A minibinder against the UPF0235 protein ENI37_04780

The surface that the binder covered was a stretch of β-strands and their adjoining loops on ENI37_04780, a UPF0235 protein from Chloroflexota. Threonines and isoleucines lay along the strands, with charged residues and histidines around them. The binder had 89 residues and was largely helical.

Target sequence: MKGLRVTEAEDGCTFGVHVVPRSRRDTVVGLYGEALKVRLAAPPVEGKANRALRVFLAGRLGVTVGAVEIISGHASRHKIVHVTGVQTAQVHALLSDEHR

Starting binder: MTRREREYARLTPEELARKMERELLRAEHEVEAAAILHRFRRSHIRRGLADLYRETMERTERAAGGKGFLRPLSREAREVAAEARRRAQ

The predicted pose of the binder on its target:
Amino acid sequence: MKGLRVTEAEDGCTFGVHVVPRSRRDTVVGLYGEALKVRLAAPPVEGKANRALRVFLAGRLGVTVGAVEIISGHASRHKIVHVTGVQTAQVHALLSDEHR
Amino acid sequence: MTRREREYARLTPEELARKMERELLRAEHEVEAAAILHRFRRSHIRRGLADLYRETMERTERAAGGKGFLRPLSREAREVAAEARRRAQ
């Protein structure tokens, strides 16, 4: 079984996210392939879902919203994000919080 | 600004584009390629080189052959360049 694929860079981490919009609440569900599966309450409108994802990840990782950048998949449920100021272990710990 | 971003700022536009292409051609996964692209995107945008960034990404995608994971990134590069043109108007 493969885990969450994280590429660590000098300033932070890049990883994939699979988004399920129009859910009851924002939460980590687990994995979708090598990507983090995240449910968002936001509707599947590009600007709203993307901002909701950035806010959610920022809160869970303890960084500002500005530190979370969607670098691919702005109009897709399969997104790739970069988060500045985090290490690989912090990103992997998101999977430990999937019950919250 | 990272050490790599400072290094990129010293390169000519042609050197920057060539370096980006070389790194992307070596990438073996979409997440790795996206991380590479993220480093180069900011350097290109800050210098007003959004069209060169798009052209370089499109050229790299064609040169890569069977690396289908570069196609979504080339699509995003086109959107970046289009947004840069809109802001200049």

Binder helix 3 lay across the strands. Its V31 rested against target R5 and T14, A35 against T7 and T14, A34 against I71 and I80, and H38 against I71 and H82. Binder E30 hydrogen-bonded to target H78, and binder R41 formed a salt bridge with target E69. Around the edges, binder H29 hydrogen-bonded to target R5 and E34, binder T2 met target E10 and D11, and binder E76 reached target S72, G73 and H74.

Every structure and every change in binding described here was computed, and none was measured. Replacements always refer to the binder, and each mutant was compared with the parent, the best design up to that point.

1. E32Y with A34H ranked far lower than the starting design, and the pair was discarded. In helix 3, E32 had only grazed target T7, whereas A34 had sat against target I71 and I80. The mutant could not be placed reliably on the target, so its contacts were unknown. A bulky, polar histidine may have fitted poorly against the isoleucines, but the tyrosine could also have been responsible.

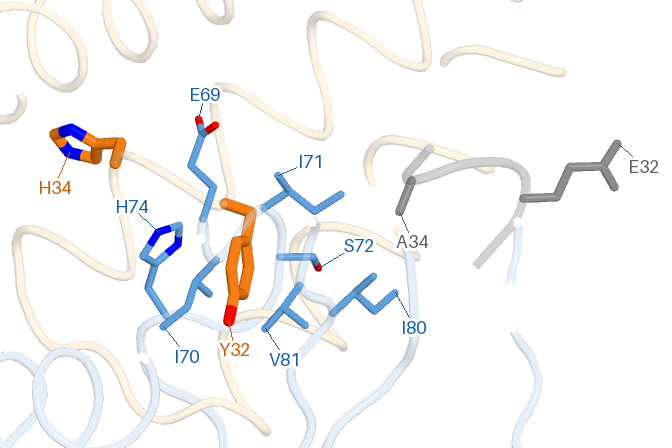
E32Y and A34H, laid onto the earlier design's pose near target I71, S72 and I80, with old side chains in gray, new ones in orange and target residues in blue. Throughout, dashed lines are the polar contacts of just the one model drawn; a bond that most other predictions lack is treated as absent in the text.

2. G68E left predicted affinity about the same. Neither residue at this helix 5 position made lasting contact with the target. Binder V31 picked up a contact with target F15, to no evident benefit, and the parent kept its glycine.

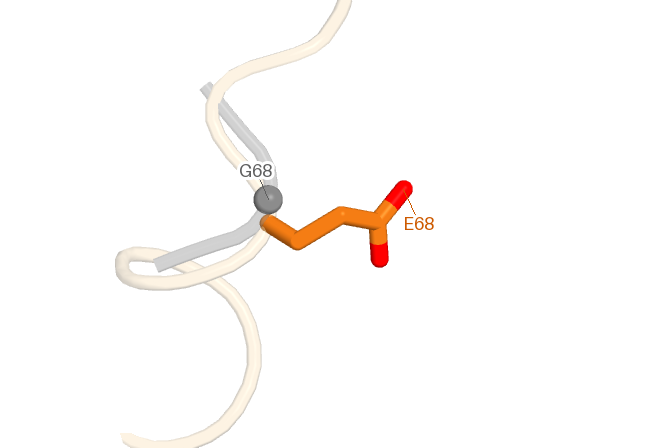
G68E, with no target residue close enough to be drawn.

3. R59A ranked level with the parent and was not adopted. The helix 4 arginine had not engaged the target, nor did the alanine, which suggested that the long, charged side chain was dispensable.

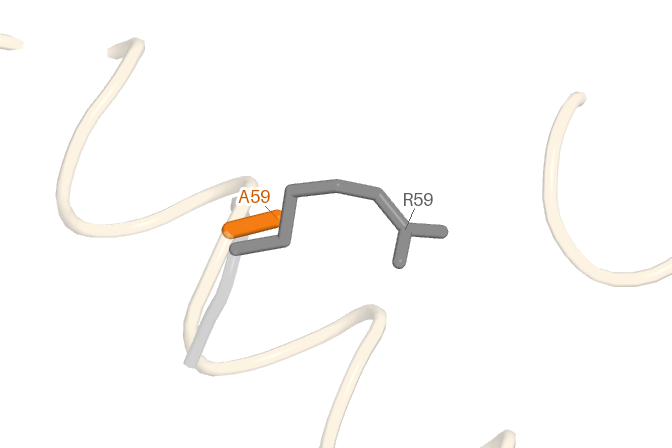
R59A, with no target residue near enough to appear.

4. With R4L and R54M, predicted affinity hardly moved, so the parent stood. Position 4, in helix 1, only brushed target E10 as either arginine or leucine, and position 54, in helix 4, stayed clear of the interface. An arginine near a glutamate can look useful, but this one had formed no steady salt bridge to lose.

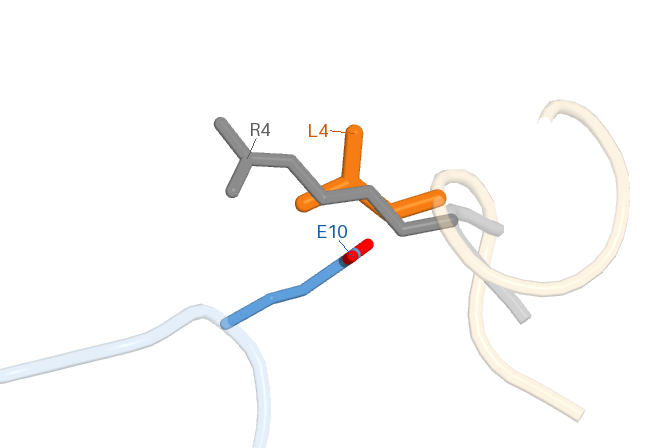
R4L beside target E10.

5. A34W with E76I was expected to reduce affinity and was set aside. The tryptophan kept the alanine's contact with target I80 but met S72 in place of I71. In helix 5, the isoleucine lost the glutamate's contact with target S72 and its hydrogen bonds to H74 and the G73 backbone, which a hydrocarbon side chain cannot make. Crowding at position 34, the lost bonds, or both could have explained the decline.

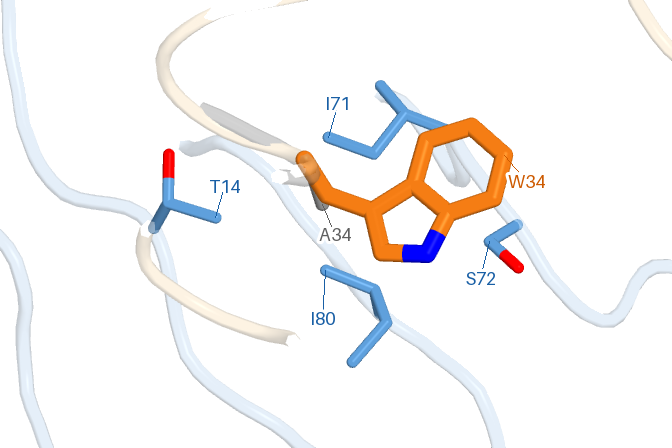
A34W among target T14, I71, S72 and I80.

6. R4L, R59A and P72Q together increased predicted affinity, and this mutant became the parent. L4 still just skimmed target E10, A59 remained out of contact, and Q72 gave up the proline's faint touch on target S72. Binder E76 exchanged a hydrogen bond to target H74 for one to S72. Removing a proline may have let helix 5 settle differently. The other two replacements had appeared in neutral mutants, but P72Q was never tested alone, so the credit belonged to the set.

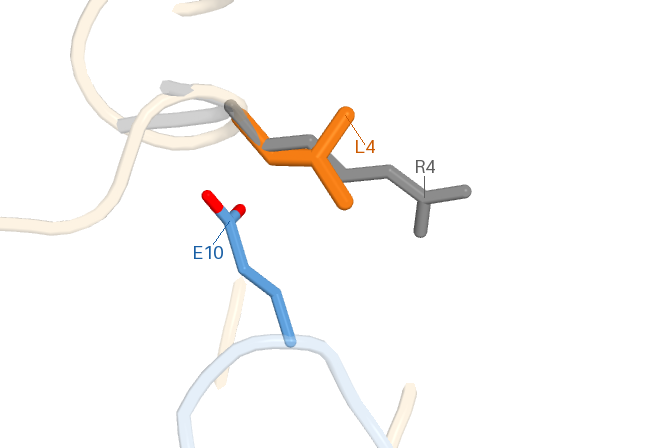
R4L next to target E10.

7. For I45R with A50G, predicted affinity fell steeply, and both were dropped. Neither position, in helices 3 and 4 respectively, contacted the target before or after, yet the interface shifted. Binder H29 lost its hydrogen bond to target R5, binder E76 let go of target S72, and binder E5 came near the like-charged target D11. New contacts, from binder T2 to target E10 and from binder E32 to target R5, did not compensate. Losing a hydrophobic side chain while adding a flexible glycine may have unsettled the binder's fold.

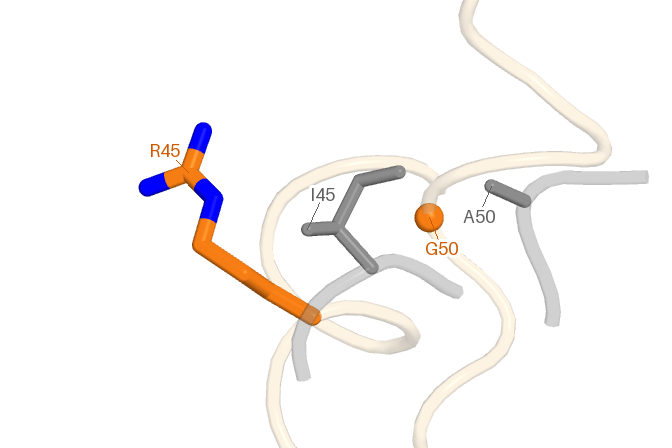
I45R and A50G, with no target residue within drawing range.

8. A81F ranked lower and was not kept. Neither side chain at this helix 5 position engaged the target. Elsewhere, binder E32 and R42 gained salt bridges to target R5 and D11, and binder E83 took over from E76 in hydrogen-bonding to target S72. Binder T2 lost target D11, and the binder R3 backbone lost its bond to target E10. The large ring may have altered how the helices sat together, and the added salt bridges did not make a better design.

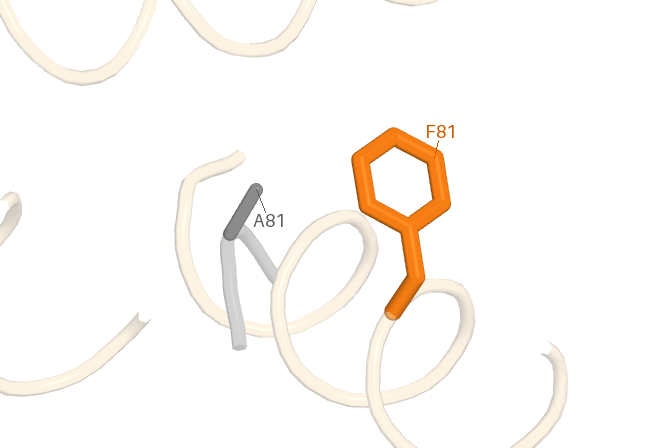
A81F, with the old binder laid onto the new pose and no target residue close enough to be drawn.

9. S43A with S74L was expected to enhance affinity, and both were carried into the new parent. Neither position touched the target in either form. Binder E76, however, gained hydrogen bonds to the side chain and backbone of target H74, while binder T2 moved from target D11 to E10. Alanine and leucine favor helices more than serine does, so the pair may have steadied helices 3 and 5, though their shares could not be separated.

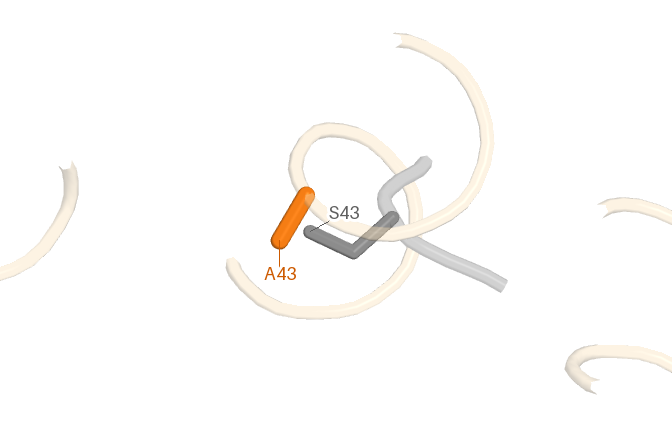
S43A, with no target residue near enough to be shown.

10. V31E with H38Y brought a large decrease in predicted affinity and was rejected. The glutamate kept the valine's contacts with target R5 and T14, reached F15 and formed a salt bridge with R5. The tyrosine kept the histidine's contacts with target I71 and H82 and added E69. On contacts alone, this looked like progress. But a charge pressed against the strands must shed water, which may have cost more than the bridge repaid, and the larger tyrosine may also have contributed.

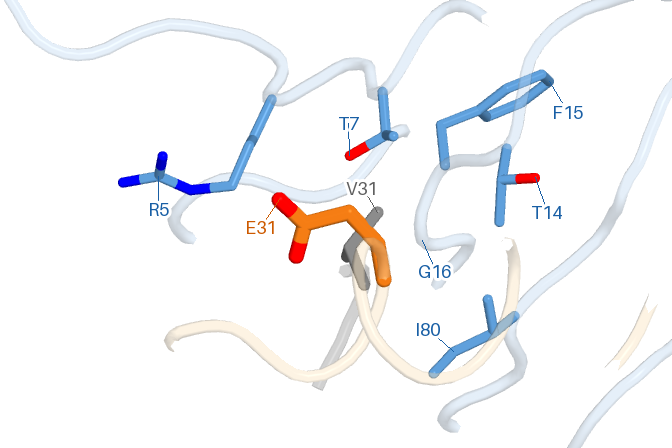
V31E with target R5, T7, T14 and F15.

11. M57L ranked higher and joined the parent. This helix 4 position made no steady contact as methionine or leucine, and the only gain at the interface was that binder T2 again lay against target D11. The contacts explained little. Leucine, being less flexible, may have improved packing within the binder.

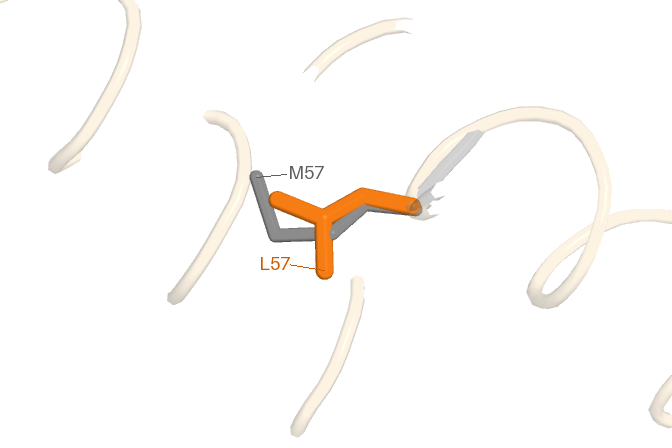
M57L, with no target residue close enough to appear.

12. V31D was expected to reduce affinity sharply, and the valine stayed. The aspartate made a salt bridge with target R5 and a hydrogen bond to T7, but lost the valine's contact with T14. Binder H29 also lost its hydrogen bond to target E34. This single replacement echoed the mutant containing V31E. Both acids paired with the arginine and both mutants fared badly, suggesting that the site suited a compact nonpolar group better than a complementary charge.

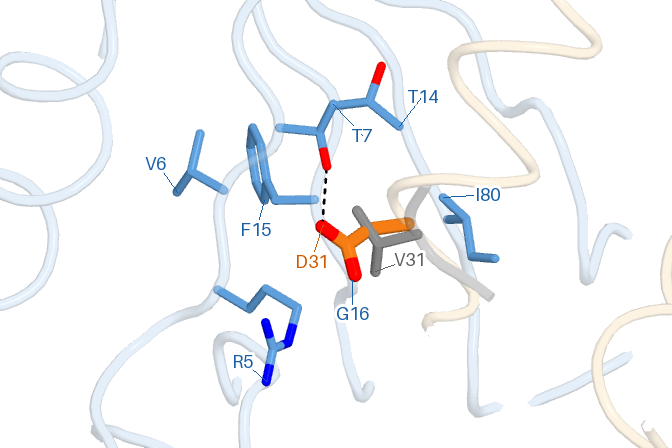
V31D among target R5, T7, T14 and I80.

13. Predicted affinity decreased with E30K and V80A, which were left behind. The helix 3 glutamate had hydrogen-bonded to target H78 and leaned on both H78 and I80, while the lysine retained only I80. In helix 5, the alanine lost the valine's slight contact with target H74. Binder A34 also parted from target I71, and binder E76 from target S72 and the H74 backbone. Lysine cannot accept a hydrogen bond as glutamate does, a plausible cause, although V80A could not be excluded.

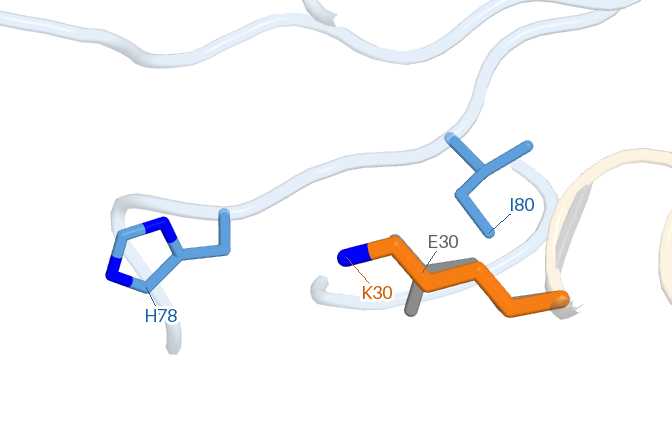
E30K beside target H78 and I80.

14. Y8E, H29N and A50E together ranked about even with the parent and were not taken up. Positions 8 and 50, in helices 1 and 4, stayed off the target. In the loop before helix 3, N29 still rested on target R5 but lacked the histidine's hydrogen bonds to target R5 and E34. Binder E76 lost its bond to target S72 as well. These bonds seemed inessential, unless the other replacements had masked their loss.

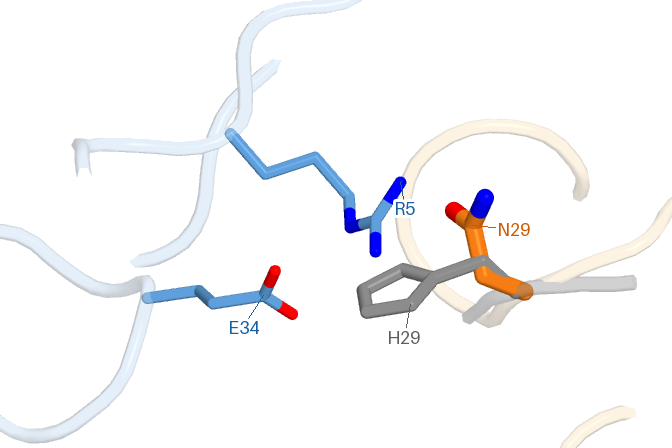
H29N near target R5 and E34.

15. G68R with Q72A produced no clear change in predicted affinity, and the parent was retained. Both helix 5 positions remained out of contact. Position 68 had now tolerated either charge, and glutamine did not appear to be specifically needed at position 72.

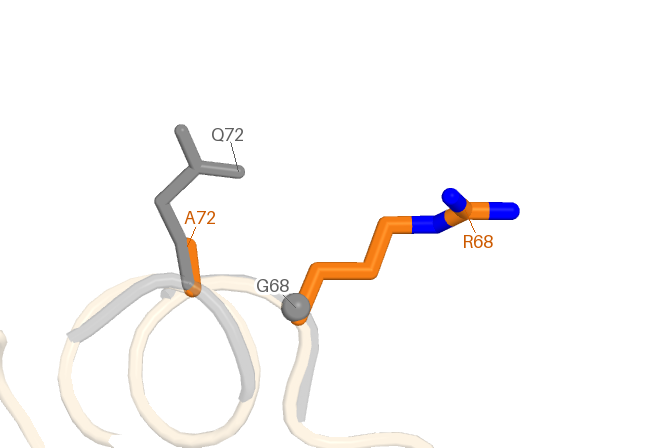
G68R and Q72A, with no target residue in drawing range.

16. A35N lowered predicted affinity, so the alanine was kept. The asparagine held on to target T7 and T14 and added a hydrogen bond to T14. The binder's N-terminus also rearranged, with T2 and L4 making new contacts to target E10, while R3 lost its backbone bond there and T2 left target D11. Asparagine is larger, more polar and less suited to a helix than alanine, and those costs probably outweighed the new bonds.

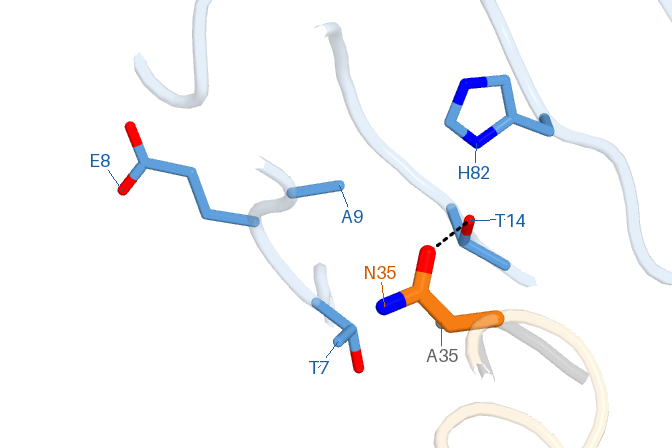
A35N with target T7, T14 and H82.

17. R3A, E30I and L73Y together ranked far lower and went no further. In helix 1, A3 preserved the hydrogen bond to target E10, which came from the backbone. I30 touched target I80 but lost H78, as the lysine had. In helix 5, Y73 grazed target I71 in addition to the S72 that leucine had brushed, and binder E76 lost its hold on target S72 and G73. The results at position 30 pointed toward the bond to H78, but neither mutant isolated it.

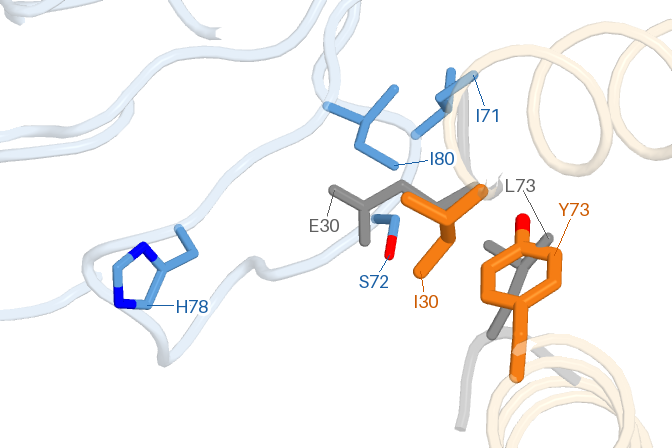
E30I and L73Y with target I71, S72, H78 and I80.

18. With H29Y, predicted affinity dropped a long way, and the histidine remained. The tyrosine lay against target R5 without hydrogen-bonding to it or to target E34, and binder V31 lost its own contact with R5. The asparagine mutant had given up the same bonds at no apparent cost. The likelier explanation was therefore bulk, with the larger ring disturbing the fit of V31 nearby.

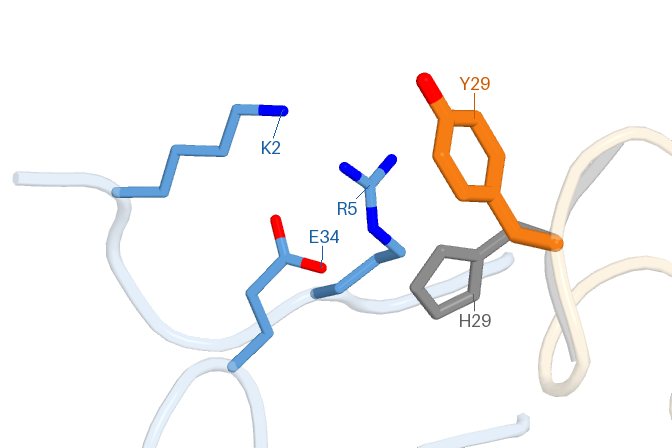
H29Y near target K2, R5 and E34.

19. E32D with R41K ranked much the same as the parent and was not adopted. Where the glutamate had only skimmed target T7, the shorter aspartate hydrogen-bonded to it and formed a salt bridge with target R5. The lysine preserved the arginine's bridge to target E69, and binder E76 settled against target H74. Extra polar contacts again brought no evident gain, perhaps because water competes well for exposed groups.

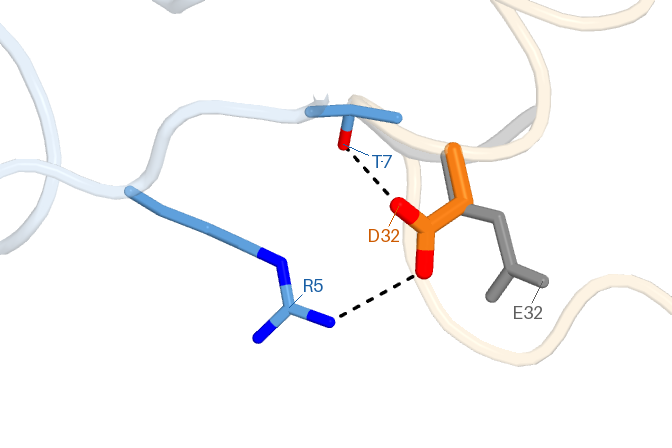
E32D beside target R5 and T7.

The best design overall was mutant 11, which carried R4L, S43A, M57L, R59A, P72Q and S74L. It ranked far higher than the starting design, and its interface was predicted with confidence.

Final binder: MTRLEREYARLTPEELARKMERELLRAEHEVEAAAILHRFRRAHIRRGLADLYRETLEATERAAGGKGFLRQLLREAREVAAEARRRAQ

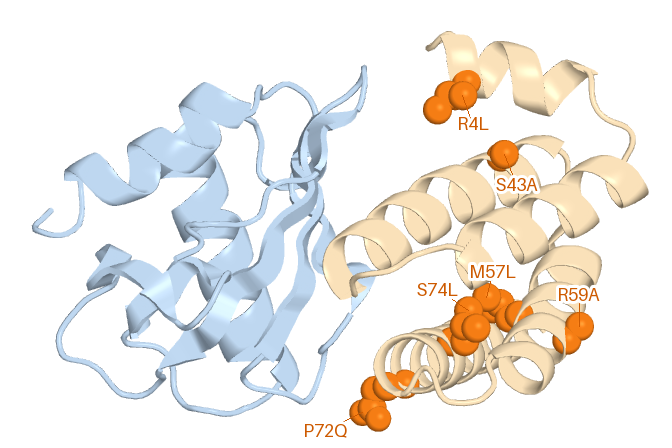
The final complex, with the target in pale blue, the binder in pale orange and the side chains that differ from the start as orange spheres.

None of the retained replacements made a firm contact with the target, so the gains probably came from better support for the existing interface. In the final model, binder H38 also hydrogen-bonded to target E69, and binder R42 bridged to target D11, although binder E5 sat close to that same negative charge.

At the center, the predictions favored small nonpolar side chains on helix 3: V31 against target R5 and T14, A35 against target T7 and T14 and, on less direct evidence, A34 against target I71 and I80. Around them, the best design kept hydrogen-bond acceptors at binder E30 for target H78 and at binder E76 for target S72, G73 and H74, along with binder H38 over target I71 and H82. Arginine or lysine served at position 41 opposite target E69, and histidine or asparagine at position 29 beside target R5.

The predictions argued against acids at position 31, asparagine at 35 and tyrosine at 29 or phenylalanine at 81. More tentatively, they disfavored large rings at 34 and removing the glutamates at 30 and 76. They favored a close, well-supported helical fit over added salt bridges or hydrogen bonds that came at the expense of that fit.